# Reading a designed interface, one mutation at a time

The target is a DUF3783 domain-containing protein from Eubacteriales, and the binder is a 92-residue minibinder.

Target sequence: MKARIVTKIPERVLLFAIDKTVQEKLNGILQKLDIQSHTVINRELGQDVGYLAGFHGFQEKPMSDVVPPASEGVLCMCGMSSQRIDCFIKTLKEYQIDIPIKATVTATNQKWSFGALVEELNREHEAILKQQNSR

Starting binder sequence: QLSPAEVYRRLSPEDRARLLRFLREARAAKDPEEFRAAYIRNILRSPRLRALRRALFRAAGYPAFDLGPSSTLGGVPPSEVLQMFEDFVRRQ

Co-folded model of the target and the binder:
Amino acid sequence: MKARIVTKIPERVLLFAIDKTVQEKLNGILQKLDIQSHTVINRELGQDVGYLAGFHGFQEKPMSDVVPPASEGVLCMCGMSSQRIDCFIKTLKEYQIDIPIKATVTATNQKWSFGALVEELNREHEAILKQQNSR
Amino acid sequence: QLSPAEVYRRLSPEDRARLLRFLREARAAKDPEEFRAAYIRNILRSPRLRALRRALFRAAGYPAFDLGPSSTLGGVPPSEVLQMFEDFVRRQ
Repeated sequence: MKARIVTKIPERVLLFAIDKTVQEKLNGILQKLDIQSHTVINRELGQDVGYLAGFHGFQEKPMSDVVPPASEGVLCMCGMSSQRIDCFIKTLKEYQIDIPIKATVTATNQKWSFGALVEELNREHEAILKQQNSR
Repeated sequence: QLSPAEVYRRLSPEDRARLLRFLREARAAKDPEEFRAAYIRNILRSPRLRALRRALFRAAGYPAFDLGPSSTLGGVPPSEVLQMFEDFVRRQ
């Protein structure tokens, strides 16, 4: 039976491996912009991205200990319109908040485990840095 | 904000050649690492091709900002990125 209660999916950022001092600056901005945050802990790395994002149609999986991937700081934007993302990114730049890896939740990656997303984002980040530094 | 077609019309012959090279290399990529190398080599080194990528992402409903080096694809799978570029170029 389909649920009859429809609530707006809140705007949310998923955070992983974010430095504490950066997190404190982020919290102020997130509160000002009315964006929720969730710091993903290691035992949640096996969860679907869509579940952590609060999207309908995803169920919690059993929590398990996994070896976390080596990672730069990751911020993943969920449930935000293009205009809201633009505003958020500009605000981060205005406040000189440097988060190495930013991503969005998509129709495809919401079905991945969060750990798999983090691994892919870090491989991309390393490849780009290696190309720039080889000059 | 410019549409993909407007950005494409403003590409230099060099940038158009780079775009076609990207398509050739990305189509031939056997894994995500080869795809990323093709993307970095051809798209990220050109401001106009970065703008085209942003316009295509916006048209497809993805965030269009340049989110920094590692997040320009924002977790969009290589096959979806390639399809966006291929579909667009085919229509030009």

The structures here are computed, and each outcome is a predicted ranking, not a measurement of binding.

## Helix 3 and helix 5: positions 36 and 80

Step 1 is R36S, on the binder's helix 3. The mutant ranks worse than the starting design, which remains the baseline. The exchange replaces a long, positively charged side chain with a short, neutral one. Neither version is placed against the target with enough confidence to read contacts, so the models give an order but not a reason. Loss of charge or reach at position 36 may matter, but nothing here shows which.

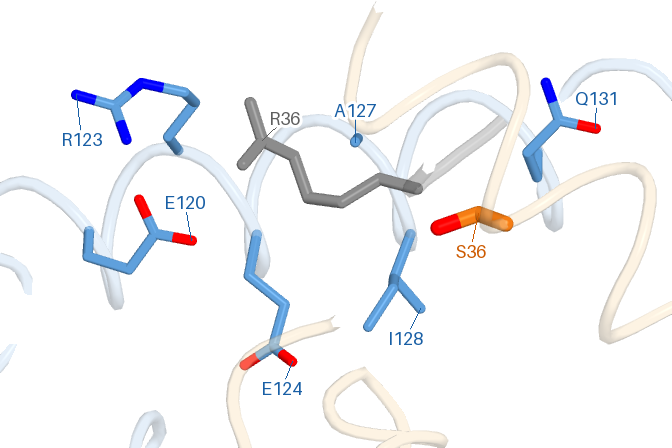
Close-up of R36S, with the old side chain in gray, the new one in orange and the target's E120, R123, E124, A127, I128 and Q131 in blue. The close-ups each come from a single predicted structure, whose polar contacts are dashed; the text goes by what most predictions agree on, which may be fewer bonds.

Step 2 moves to the binder's helix 5 with E80H. It underperforms the baseline in silico, so E80 stays. Glutamate is acidic, while histidine carries a ring that is neutral or positively charged. Again, neither model fixes the binder's position reliably, and no contact at residue 80 can be named before or after the change.

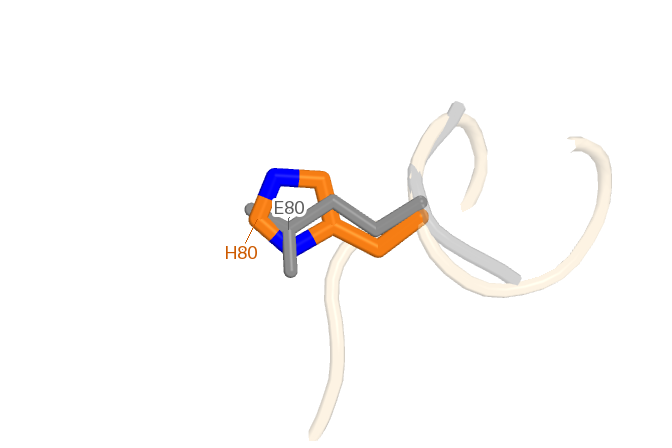
Close-up of E80H, with the old binder laid onto the new pose and no target residue close enough to be drawn.

Step 3 tries E80K at the same place. This mutation also ranks worse, and the baseline is unchanged. Lysine reverses the charge of glutamate while keeping a long, flexible chain. The contacts remain unreadable on both sides of the comparison. What the two replacements share is the loss of the acidic group, which hints that the acid is useful without showing what it does.

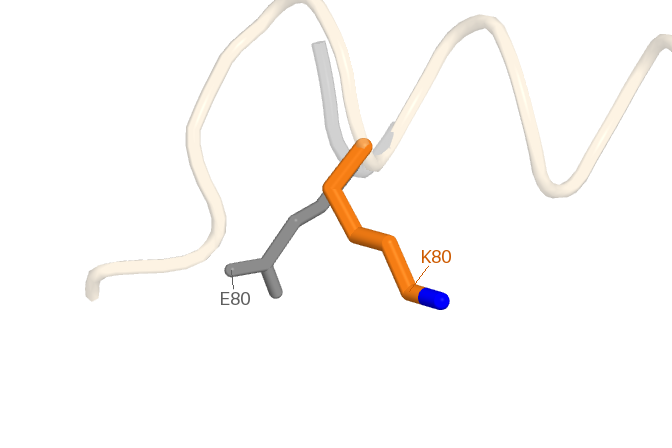
Close-up of E80K, with the old binder laid onto the new pose and no target residue close enough to be drawn.

## The loop between helices 4 and 5: positions 67, 70, 72, 66 and 61

Step 4 is L67D, in the long loop that joins the binder's helices 4 and 5. It ranks better than the baseline and is carried forward. L67 has no reliably modelled contact to compare with. D67 lies near the target's K93, though the contact is slight. A likely reason for the gain is charge: an acid suits a neighbourhood containing a lysine better than a greasy leucine does.

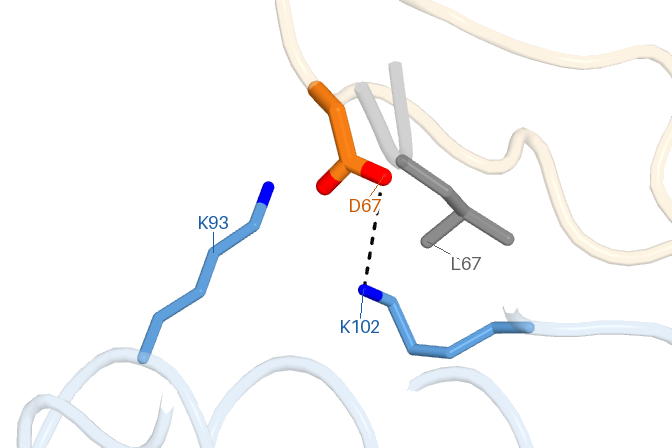
Close-up of L67D, with the old binder laid onto the new pose and the target's K93 and K102 drawn.

Step 5, S70I, is made on the baseline that now carries D67. The modelled interaction gets weaker, and S70 is kept. In the baseline, S70 makes only light contact with the target's I128 and Q132. I70 instead rests against the target's H125 and L129, and the binder's D67 forms a salt bridge with the target's K93. Those look like gains, so the contacts do not explain the lower rank. A fuller list of contacts is not always a better design.

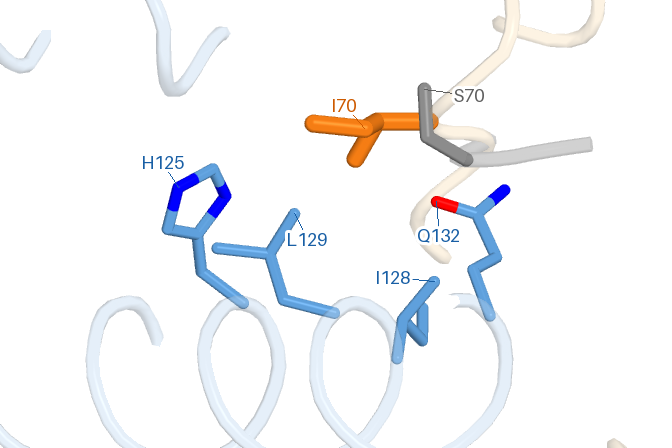
Close-up of S70I, with the target's H125, I128, L129 and Q132 drawn.

Step 6 is T72P, two residues further along the loop. The mutant is predicted to bind more weakly than the baseline, so T72 remains. T72 sits against the target's I128, a hydrophobic residue on a helix. With P72 there is no longer a dependable placement, and that contact cannot be confirmed. Proline's ring restricts the backbone, which may stop the loop from settling as it did before.

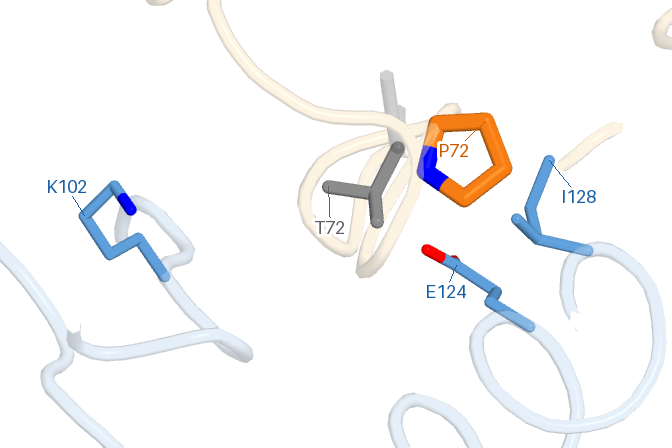
Close-up of T72P, with the target's K102, E124 and I128 drawn.

Step 7 is D66T, next to the aspartate gained at position 67. It ranks far worse, a large drop for one small side chain, and the baseline keeps D66. That residue only grazes the target's K93. Threonine is polar but uncharged, and the model containing it gives no trustworthy position for the binder. The inference is that negative charge near K93 matters here, and that D67 alone does not make up for losing D66.

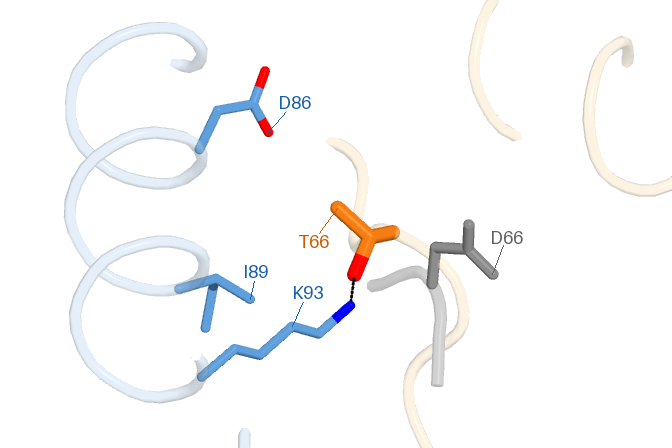
Close-up of D66T, with the target's D86, I89 and K93 drawn.

Step 8 is G61L, near the start of the same loop. The mutation underperforms in silico and is not kept. G61 lies lightly against the target's S82, a small polar residue. Leucine adds a bulky hydrophobic side chain, and the pose is no longer confident. Size is the simplest suspect: a place that accepts glycine beside a serine may have no room for leucine.

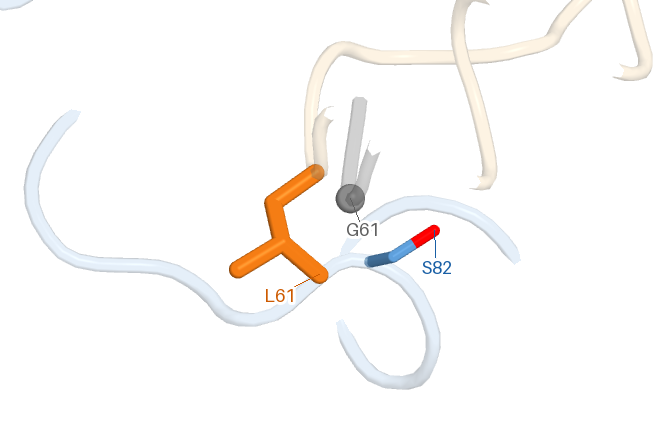
Close-up of G61L, with the target's S82 drawn.

## Helix 5 and the loop aromatic: positions 80 and 65

Step 9 returns to the binder's helix 5 with E80R. It ranks worse, and the baseline still has E80. This time the old contact is visible: E80 hydrogen-bonds to the target's T108. R80 has no reliably modelled contact. Histidine, lysine and arginine have now each ranked worse at this position, which fits a preference for the acid, perhaps through the bond to T108.

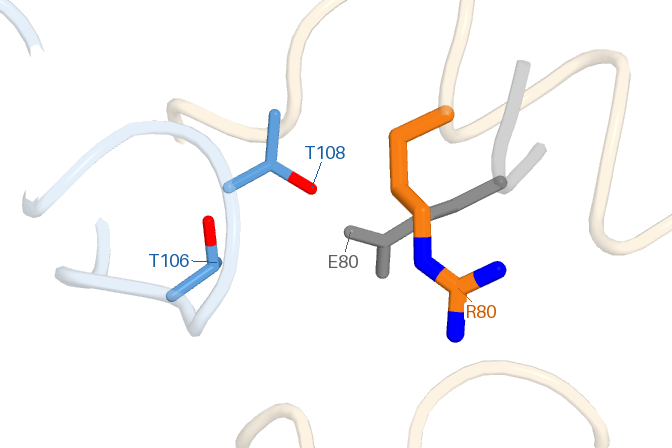
Close-up of E80R, with the target's T106 and T108 drawn.

Step 10, F65L, changes an aromatic residue in the binder's loop. The result ranks worse than the baseline, so F65 stays. The phenylalanine packs against the target's M77, I89, K102 and A103, a largely hydrophobic patch. Leucine is hydrophobic too, but smaller and without a ring, and its model gives no dependable pose. The flat aromatic ring probably covers this patch better than a branched chain can.

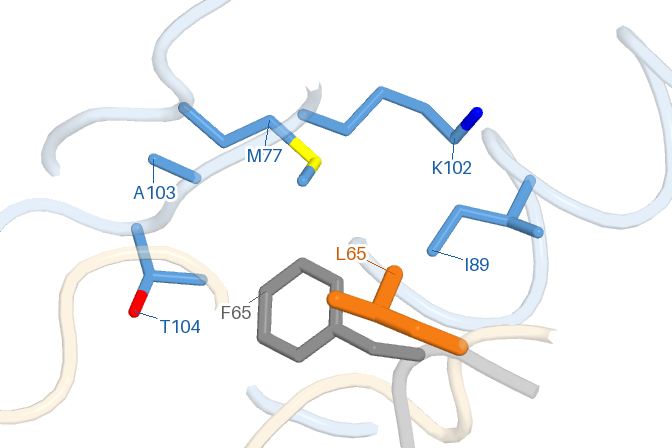
Close-up of F65L, with the target's M77, I89, K102, A103 and T104 drawn.

## Helix 3 and the loop after it: positions 40 and 45

Step 11 is I40M, on the binder's helix 3. It ranks far worse, and the baseline is unchanged. I40 packs against the target's A127, I128 and Q131, all on a helix. Methionine is also hydrophobic, yet the confident pose is lost. Greasiness alone therefore does not satisfy this site. The compact, branched shape of isoleucine may fit better, though the contacts do not account for so large a fall.

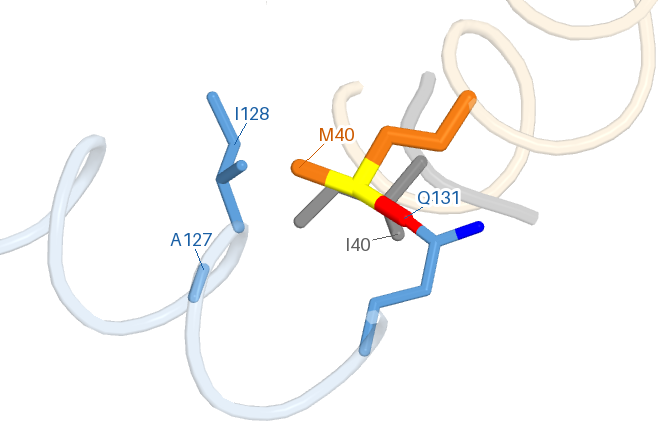
Close-up of I40M, with the target's A127, I128 and Q131 drawn.

Step 12 is R45K, in the loop just after helix 3. It ranks about level with the baseline, which is retained. R45 makes light contact with the target's Q131 and R135, whereas K45 keeps only the light touch on Q131. Elsewhere, the binder's F65 no longer packs against the target's A103. Both side chains are long and positively charged, which may be why so little changes.

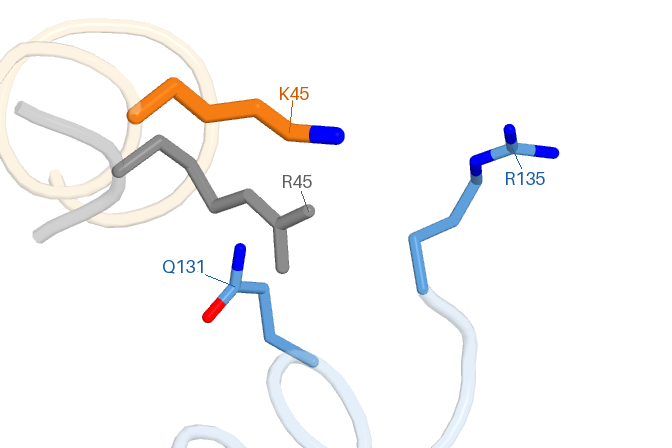
Close-up of R45K, with the target's Q131 and R135 drawn.

## The aromatic positions: 65 and 85

Step 13 is F65V, a second hydrophobic replacement in the loop. The modelled interaction gets weaker, and F65 is kept. The baseline contacts are those already described, with the target's M77, I89, K102 and A103. Valine is smaller still than leucine, and it too leaves the pose uncertain. Both results fit the idea that this patch needs the breadth of an aromatic ring.

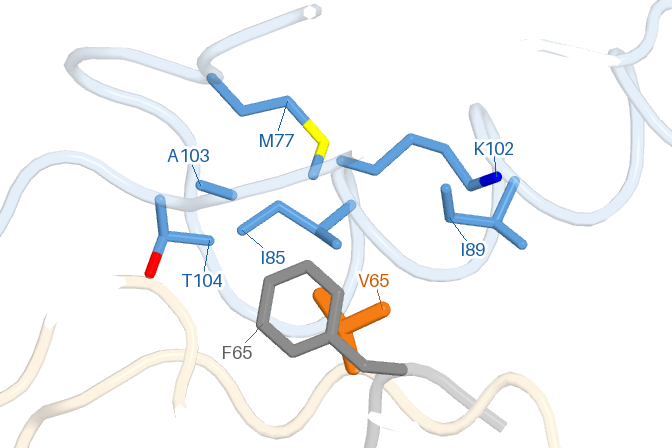
Close-up of F65V, with the target's M77, I85, I89, K102, A103 and T104 drawn.

Step 14 is F85Y, on the binder's helix 5. There is essentially no difference in rank, and the baseline stands. Neither F85 nor Y85 holds a steady contact with the target. The change adds one hydroxyl group at a position away from the modelled interface, so a flat result is unsurprising.

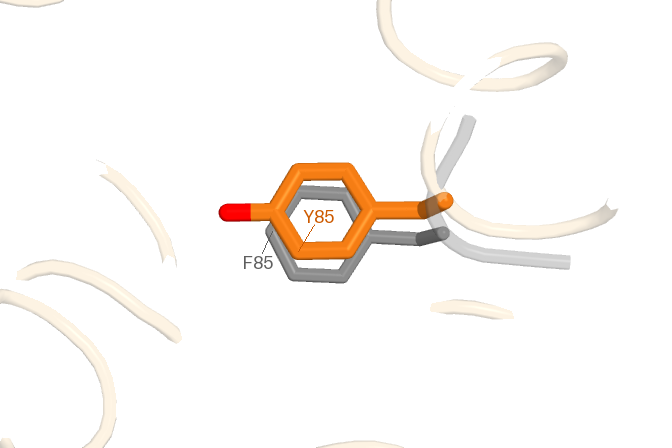
Close-up of F85Y, with no target residue close enough to be drawn.

Step 15 is F65Y, the same chemical change made in the loop. It far outperforms the baseline in silico and becomes the new one. Y65 still packs against the target's M77, I89 and K102, loses A103, and adds I85 and T104. Its side chain also hydrogen-bonds to the backbone of the target's K102.

Other contacts shift as well. The binder's A37 gains a hydrogen bond from its backbone to the target's Q131, R45 gains one to the same residue, and R54 forms a salt bridge with the target's D86. Meanwhile R36 stops packing on the target's R123, P63 leaves I85, and G74 loses a backbone-to-backbone hydrogen bond with T104. The likeliest local reason is that tyrosine keeps the ring and adds a polar group that finds a partner.

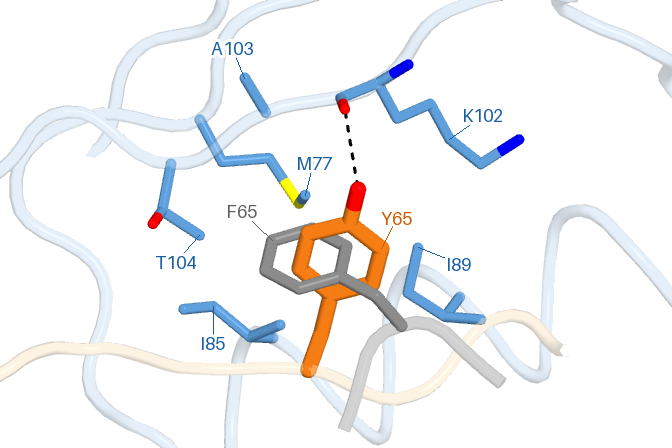
Close-up of F65Y, with the target's M77, I85, I89, K102, A103 and T104 drawn.

## Helix 3 and the loop once more: positions 40 and 72

Step 16 is I40E. It ranks far worse than the baseline, and I40 stays. The isoleucine still packs against the target's A127, I128 and Q131, while E40 has no confidently modelled contact. Putting a charge beside alanine and isoleucine is a plausible cost. Since the uncharged methionine also falls far behind, however, charge cannot be the whole story at position 40.

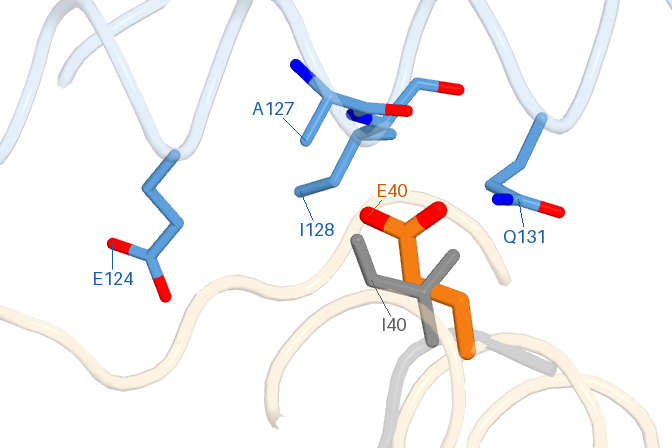
Close-up of I40E, with the target's E124, A127, I128 and Q131 drawn.

Step 17 is T72F. It is predicted to bind more tightly than the baseline and replaces it. T72 hydrogen-bonds through its side chain to the backbone of the target's K102 and packs against L121 and E124. F72 gives up that bond but packs against the target's I101, L121, E124, H125 and I128.

The backbone of the binder's G74 also gains a hydrogen bond to the target's E124, while P77 no longer packs on T108 and E80 loses its hydrogen bond to T108. The larger, aromatic side chain probably gains more from this mostly hydrophobic surface than the lost bond costs.

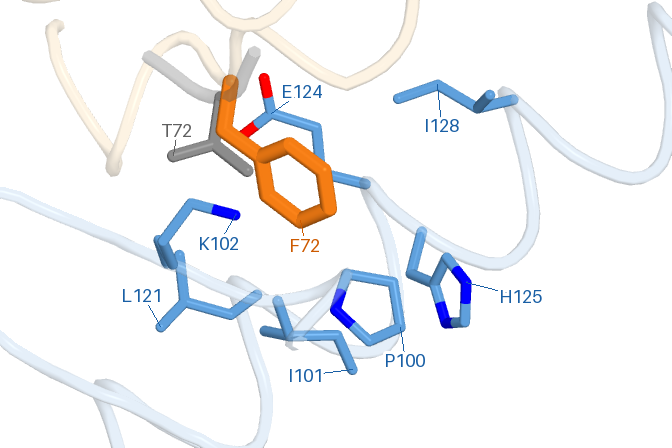
Close-up of T72F, with the target's P100, I101, K102, L121, E124, H125 and I128 drawn.

## The whole interface

The best design carries L67D, F65Y and T72F, and it ranks far better than the start. Unlike the start, it has a confident predicted pose.

Final binder sequence: QLSPAEVYRRLSPEDRARLLRFLREARAAKDPEEFRAAYIRNILRSPRLRALRRALFRAAGYPAYDDGPSSFLGGVPPSEVLQMFEDFVRRQ

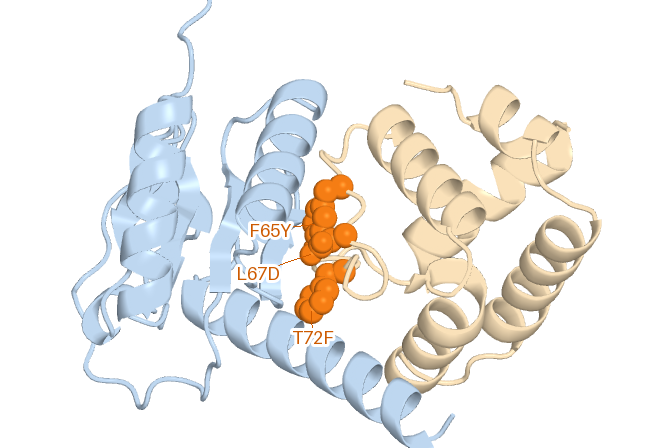
The whole final complex, with the target in pale blue, the binder in pale orange and the side chains that differ from the start as orange spheres.

## What this target wants from a binder

The predictions favor a loop with two aromatic anchors. At position 65, tyrosine suits the patch formed by the target's M77, I89, K102 and T104: it ranks above phenylalanine, which ranks above both leucine and valine. At position 72, phenylalanine covers the target's I101, L121, E124, H125 and I128 better than threonine, while proline is best avoided.

Between those anchors, the target's lysines favor acids. D67 forms salt bridges with K93 and K102 in the final model, and removing the charge at position 66 is costly. Glycine at 61 and serine at 70 rank above the larger hydrophobic residues tried there, though the reason at 70 is unclear.

On helix 3, position 40 calls for isoleucine against the target's A127, I128 and Q131; neither methionine nor glutamate is a good substitute. R36 ranks above serine, and in the final model it pairs with the target's E120. Nearby, R45 hydrogen-bonds to Q131, but lysine does about as well in the one comparison made, before Y65 was present. R54 and R58, never varied, both form salt bridges with the target's D86, so positive charge looks sensible there.

Position 80 deserves more caution. Glutamate ranks above histidine, lysine and arginine, yet its bond to the target's T108 is gone in the final model, so that bond cannot be essential. The broad lesson is to match aromatic breadth to the hydrophobic patches, acids to the lysines and arginines to the acids, and to avoid bulk or lost charge where the predictions penalize them.